Substitutions in a minibinder against an Aequorivita BLUF domain-containing protein

The target was a BLUF domain-containing protein from Aequorivita.

Target sequence: MNDLGLITRGFFYLYIRMEHTICYLSKEAEALKDSELESLFKFIVAMNPTLNISGALLYNNNFFLQVLEGKKEIIKELFAKIRKDKRHKDILMILDQKIENRIFENYEANFSIMKTKKDIEKLNTYLSHYDFENKYPKNIKTLIEPFLL

Starting binder sequence: MEELIEKLVKKAKELKNKEPEELIKEIVKILKEFNYGDKQDILYMPNLQLGYFNGGLDEEKVKKKLRKFLKEREKRIKKENN

Folding the sequences together gives this model.
Amino acid sequence: MNDLGLITRGFFYLYIRMEHTICYLSKEAEALKDSELESLFKFIVAMNPTLNISGALLYNNNFFLQVLEGKKEIIKELFAKIRKDKRHKDILMILDQKIENRIFENYEANFSIMKTKKDIEKLNTYLSHYDFENKYPKNIKTLIEPFLL
Amino acid sequence: MEELIEKLVKKAKELKNKEPEELIKEIVKILKEFNYGDKQDILYMPNLQLGYFNGGLDEEKVKKKLRKFLKEREKRIKKENN
């Protein structure tokens, strides 16, 4: 029992540490009408919870920055579809790594769209509460810094 | 164009082991020295260098993306000044 229980607990801890993040920057392909942007944002907000994906989408100066958190296979499959989306181009994958813990599950409705400097400042304050030893929240804080300038 | 690209990549290599905030500030400083300080420049180019740090992009891929961005930037600026 103890040997089997220890193996099971060890395997459970490894499974928990298999959360994954993809973070990318992309450029709006052609200036989208406000209605097209709103439809995109509504779709993302509706779709991501059904896949147990948390994160954020920042939109500023015709750039998208999106952070996705979830099971590796699910967010990789989603990102493959994102790469083919004609509404953006010049997709730069900045992070593609496993993470021990998600950071957006406790932020807003688990997935949020951020369009204003105040939105991004609020996220920046939230991220400042994480331990500096955890590089993932630090990396996200660094990635949003150009949006605050 | 090539002078700016080389300076950006050189600075990113110098700062690889430093705080990412320092990289952003130094990249923005270089951009302003070359009169590349508009919002699109500031959003794209520091994040591309951070991708070099964190995302495993190699130096040649970074240079290729910088060249593409700067060529499109030149077209955008000419169109705006017309």

All structures and binding outcomes here were computed, and none was checked by experiment.

The first design combined Gln40Ile and Gly51Arg in the binder's third helix. Gln40 had hydrogen-bonded to target Lys27 and rested against target Phe63, while Gly51 had only grazed target Ile94. The binder bearing both was predicted to engage the target less tightly than the parent sequence, at this point the starting binder. It could not be placed reliably on the target, so its contacts were unknown. Isoleucine cannot make a side-chain hydrogen bond, and arginine may have been too bulky beside Ile94, but the two effects could not be separated.

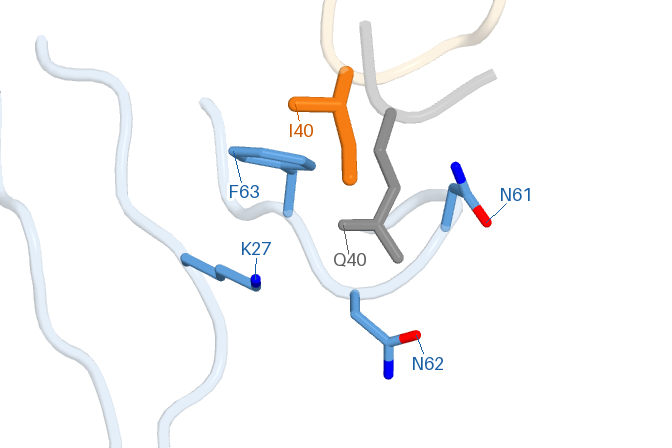
Gln40Ile near target Lys27, Asn61, Asn62 and Phe63, with the old side chain in gray, the new one in orange and target residues in blue. In every panel, a dashed line is a polar contact in that particular model; the text goes by what most predictions agree on, which may be fewer bonds.

The second design carried Asn47Asp. Binder Asn47, also in the third helix, had lightly touched a hydrophobic patch made of target Leu25, Leu92, Ile94, Leu143, Pro146 and Phe147. If tested, this design would be expected to come out behind the parent sequence. No dependable bound arrangement emerged. Since aspartate is about the size of asparagine, the likely cost was moving a charge out of water and into nonpolar surroundings.

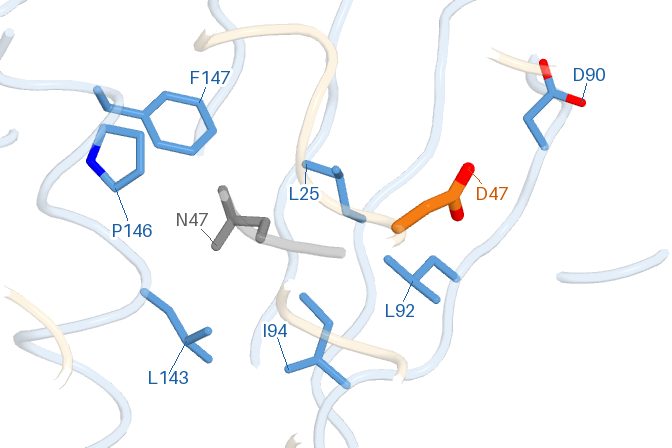
Asn47Asp overlaid on the parent's pose, among target residues including Leu25, Leu92, Ile94 and Phe147.

Next came Glu19Ser with Leu48Phe. Glu19, in a binder loop, had brushed target Lys138, and Leu48 in the third helix had sat against target Leu92. The paired change was predicted to hurt binding, and it left the binder's position uncertain. A rigid aromatic ring may have fitted poorly against Leu92, or removing an acid near a lysine may have cost some attraction.

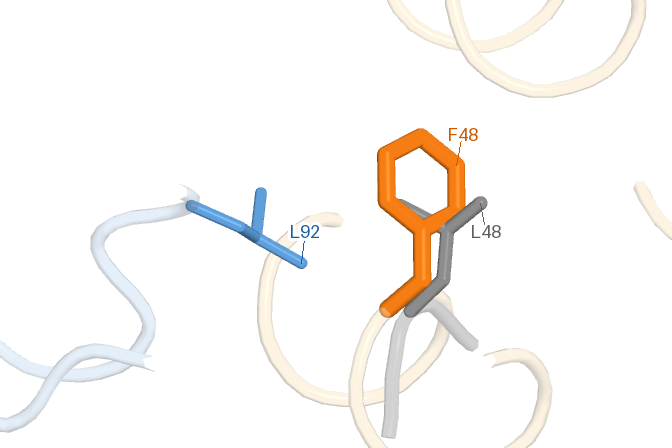
Leu48Phe beside target Leu92.

The fourth design made Lys39Leu and Leu43Asp in the third helix. Lys39 had leaned on target Asn61, and Leu43 had nestled against target Phe63, Pro146 and Phe147. For this pair, the computed binding verdict was unfavorable, with no trustworthy complex to inspect. A carboxylate is a poor partner for those nonpolar rings, which made Asp43 the natural suspect, although losing the lysine may also have mattered.

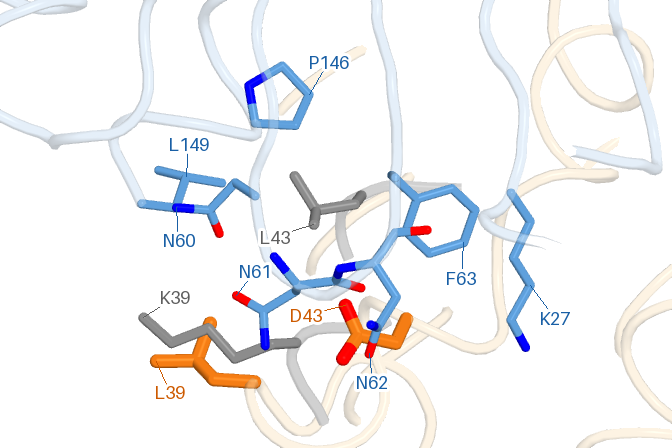
Leu43Asp and Lys39Leu overlaid on the parent's pose, near target residues including Asn61, Phe63 and Pro146.

Glu21Lys reversed a charge in the binder's second helix, where Glu21 had made only glancing contact with target Thr142. This binder was modelled as engaging the target about as tightly as the parent sequence, and the substitution was not kept. Lys21 skimmed target Thr142 and Glu145, while binder Leu57 lost its contact with target Leu92. In this background, position 21 seemed too peripheral for its charge to matter much.

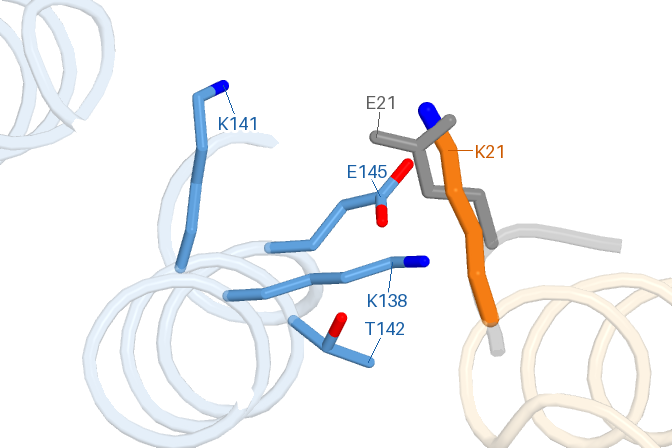
Glu21Lys with target Lys138, Lys141, Thr142 and Glu145.

The sixth design made Leu43Gln alone, replacing the leucine that lay against target Phe63, Pro146 and Phe147. In a test, it would be expected to trail the parent sequence. The prediction did not settle on a convincing binding mode. Glutamine is uncharged and roughly as large as leucine, so the result suggested that polarity alone was unwelcome against this aromatic patch.

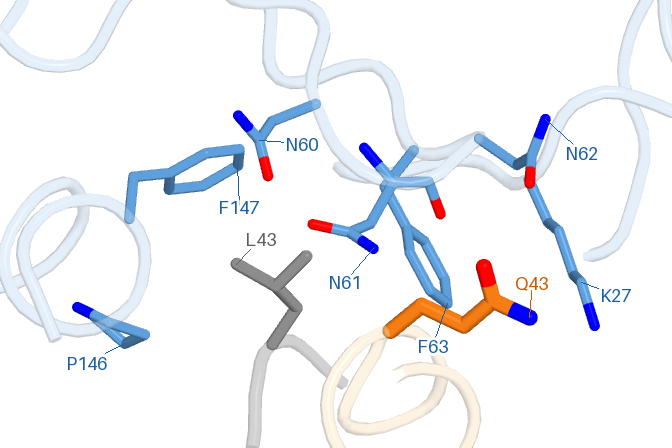
Leu43Gln overlaid on the parent's pose, with target residues including Phe63, Pro146 and Phe147.

Asn47Glu followed, at the binder asparagine that loosely faced target Leu25, Ile94, Leu143 and their hydrophobic neighbors. The change was computed to weaken binding, and the binder again had no reliable placement. Glutamate reaches farther than aspartate, yet both fell behind, which pointed to their shared negative charge as the problem.

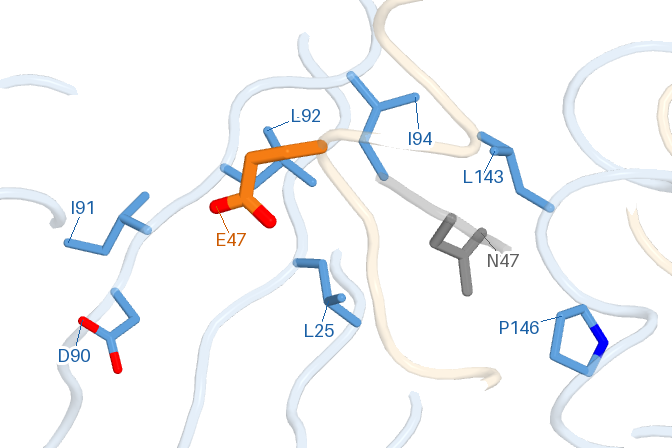
Asn47Glu overlaid on the parent's pose, with target residues including Leu25, Leu92, Ile94 and Leu143.

The eighth design paired Ile24Phe with Lys39Val. Ile24, in the binder's second helix, had lain against target Thr142, Glu145 and Pro146, and Lys39 against target Asn61. The predicted verdict on the pair was unfavorable, so the starting binder remained the parent sequence. The complex was too uncertain to read contacts from. Phenylalanine might have crowded the target helix, while valine lacks the reach and charge of lysine and suits a helix less well. Either could have been responsible.

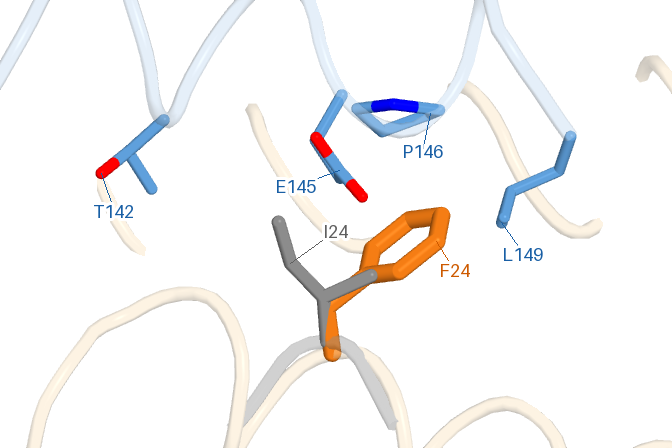
Ile24Phe overlaid on the parent's pose, next to target Thr142, Glu145, Pro146 and Leu149.

Leu43Ile exchanged the binder leucine on target Phe63, Pro146 and Phe147 for its isomer. The resulting binder was predicted to engage the target far more tightly than the parent sequence, and it took over that role. Ile43 kept Phe63 and Phe147, gave up Pro146, and picked up target Leu25 and Asn61. Binder Lys39 also came to rest on target Phe147 and hydrogen-bonded to the backbone of Phe147 and Leu149. Isoleucine branches closer to the main chain than leucine does, and that shape probably seated this end of the helix better while keeping the contact nonpolar.

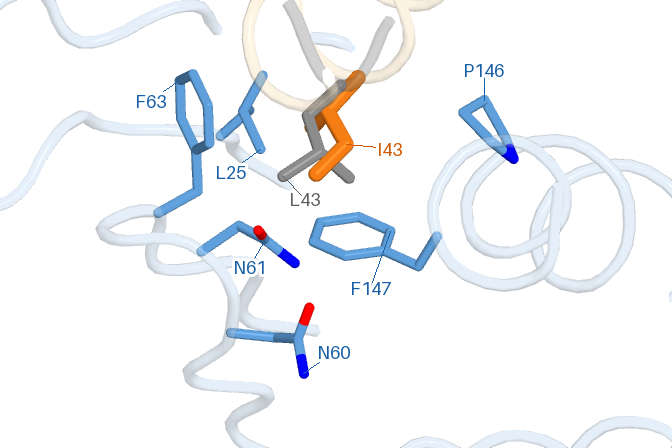
Leu43Ile among target Leu25, Asn60, Asn61, Phe63, Pro146 and Phe147.

The tenth design added Gly56Gln in the loop after the third helix, where the glycine had made no consistent contact with the target. If tested, it would be expected to finish far ahead of the parent sequence, and it was carried forward. Gln56 lay along a target strand, touching Met93, Ile94, Leu95 and Asp96. The gain plausibly came from covering unused surface with a side chain whose methylene groups can pack while its amide remains comfortable in water.

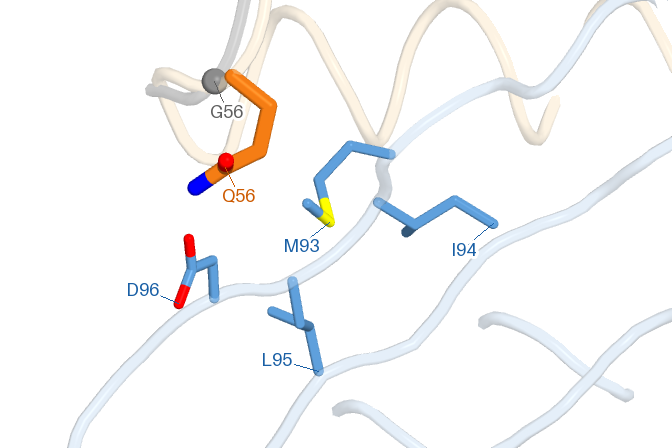
Gly56Gln with target Met93, Ile94, Leu95 and Asp96.

Ile43Leu then restored the original leucine with Gln56 in place. Binder Ile43 had been touching target Leu25, Asn61, Phe63 and Phe147. The reversal was predicted to hurt binding, so isoleucine stayed. Leu43 still met both phenylalanines, but it traded Leu25 and Asn61 for target Asn60 and Pro146. Isoleucine had now been preferred in two backgrounds, suggesting that this site selected for shape as well as hydrophobicity.

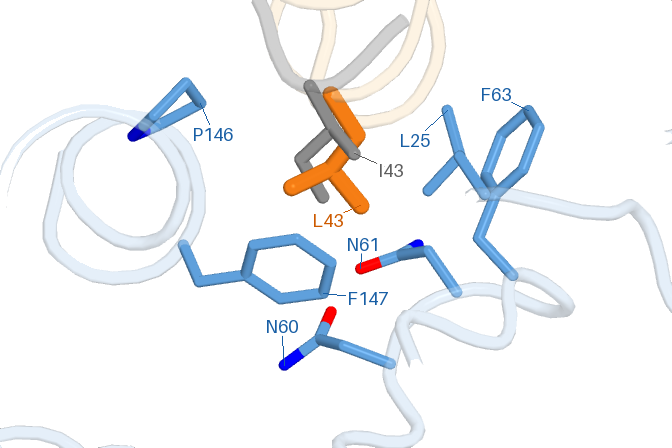
Ile43Leu among target Leu25, Asn60, Asn61, Phe63, Pro146 and Phe147.

The twelfth design combined Gly51Ala and Asn54Phe in the third helix. Gly51 had scarcely reached target Met93 and Ile94, while Asn54 had hydrogen-bonded to the backbone of Ile94 and touched target Leu95. Here the computed verdict was favorable, and both substitutions entered the parent sequence. Ala51 sat against target Leu92 and Ile94, and Phe54 covered target Ile94, Leu95 and Asn139. Elsewhere, binder Glu21 gained a salt bridge to target Lys138, while binder Pro20 and Gln56 drew away from target Thr142 and Leu95, respectively. Added nonpolar contact apparently outweighed the lost hydrogen bond, and alanine may also have steadied the helix, but neither substitution was tried alone.

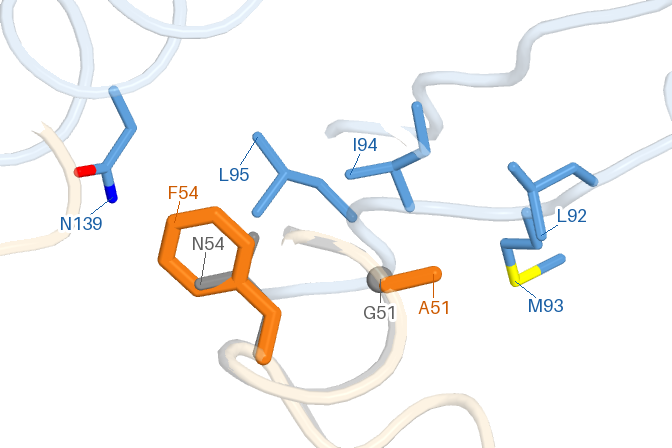
Asn54Phe and Gly51Ala with target Leu92, Met93, Ile94, Leu95 and Asn139.

Glu21Asp and Ala51Trp came next, altering the binder glutamate paired with target Lys138 and the alanine on target Leu92 and Ile94. This binder was predicted to hold the target less tightly than the parent sequence and was dropped. Asp21 lost the salt bridge and only brushed target Thr142 and Glu145. Trp51 touched the same residues as alanine had. Binder Ile24, Tyr44 and Asn47 gained contacts with target Pro146, Leu92 and Leu25, respectively, but binder Gln56 came off target Met93 and Ile94, and binder Lys39 lost its hydrogen bond to target Phe147. The large indole may have shifted the binder, though the shorter acid could also have explained the decline.

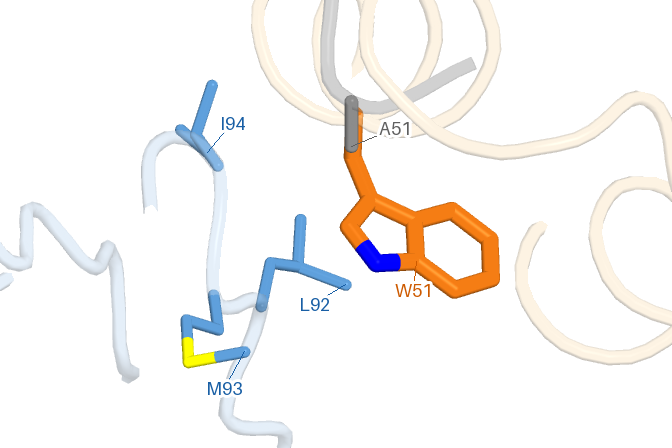
Ala51Trp beside target Leu92, Met93 and Ile94.

The fourteenth design carried Asn47Gln and Asn81Lys. In the parent sequence, Asn47 now rested on target Ile94, whereas Asn81 in the fourth helix had no lasting target contact. Put to a test, the design would be expected to come out about level with its parent, and neither substitution was kept. Gln47 touched target Leu25 and Ile94 and hydrogen-bonded to the backbone of target Leu143, while Lys81 stayed off the interface. Possibly offsetting those gains, binder Lys39 lost its hydrogen bond to target Phe147 and binder Phe54 left Ile94. Tolerance of glutamine, albeit in a later background, fitted the idea that charge had been the trouble with the acids at position 47.

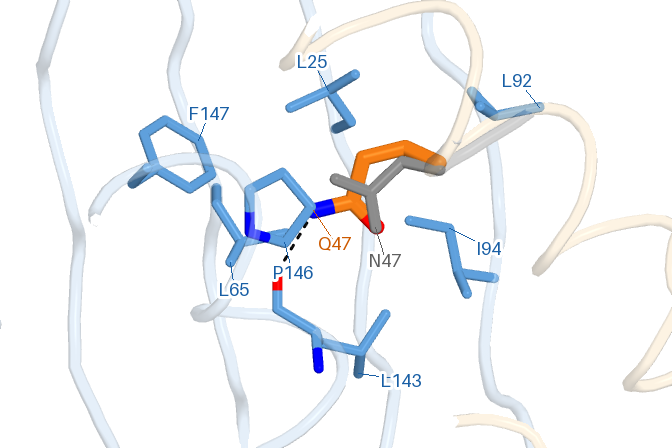
Asn47Gln among target residues including Leu25, Ile94, Leu143 and Phe147.

Ile42Met changed a third-helix residue that had lain against target Pro146 and Leu149. The change was predicted to be roughly neutral for binding and was not retained. Met42 only grazed those residues, and the hydrogen bond from binder Lys39 to target Phe147 was again absent. Close packing at position 42 appeared to contribute little.

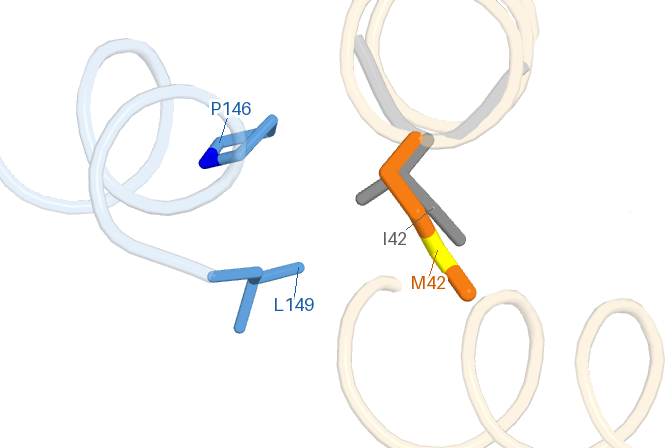
Ile42Met with target Pro146 and Leu149.

The sixteenth design trimmed two side chains with Ile24Val and Ile42Ala. Binder Ile24 by now only skimmed target Thr142, Glu145 and Pro146, while Ile42 sat on target Pro146 and Leu149. The modelled verdict on the pair was neutral, leaving the parent sequence unchanged. Val24 kept the same light contacts, and Ala42 just reached Pro146. Binder Glu21 and Pro46 settled against target Thr142 and Pro146, respectively, which may have compensated for the lost bulk.

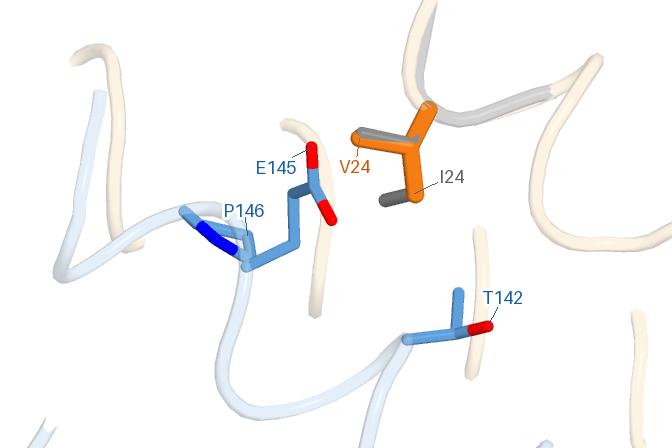
Ile24Val with target Thr142, Glu145 and Pro146.

The best design overall was the twelfth, which differed from the start by Leu43Ile, Gly51Ala, Asn54Phe and Gly56Gln. It was predicted to bind far better than the starting binder, and its interface was modelled with confidence.

Final binder sequence: MEELIEKLVKKAKELKNKEPEELIKEIVKILKEFNYGDKQDIIYMPNLQLAYFFGQLDEEKVKKKLRKFLKEREKRIKKENN

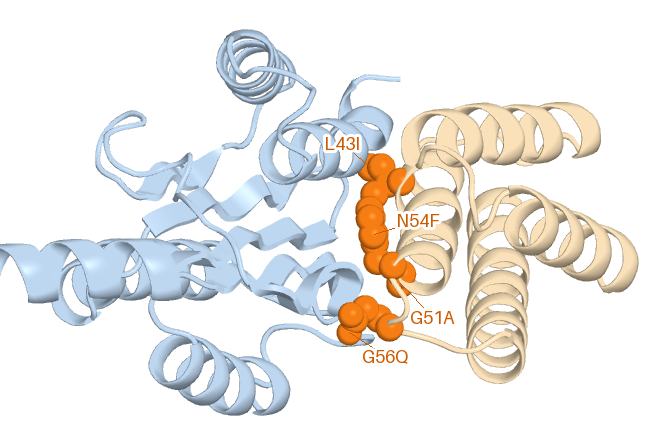
The whole final complex, with the target in pale blue, the binder in pale orange and the side chains that differ from the start as orange spheres.

Taken together, the predictions favored a binder whose third helix laid well-fitted nonpolar side chains on the target's hydrophobic surface. The clearest preferences were isoleucine at position 43, against target Phe63 and Phe147, and glutamine over glycine at loop position 56, along target Met93 and Ile94. A small alanine at 51 and an aromatic phenylalanine at 54 were favored as a pair on the same target strand. Binder Tyr44, Leu48 and Leu50 added packing, and position 47 accepted either neutral amide. Around this core, binder Lys39 hydrogen-bonded to the backbone at the target's C-terminal end and Gln40 to target Lys27. Salt bridges joined binder Glu19 to target Lys135 and Lys138, binder Glu21 to Lys138, and binder Lys68 to target Asp90, though their individual worth was not established.

Binder positions 24 and 42 tolerated smaller nonpolar residues. The predictions argued most directly against a polar residue at 43 or an acid at 47. Bulky replacements at 24, 48 and 51, and nonpolar ones at 39 and 40, also looked best avoided, but that evidence came only from paired substitutions.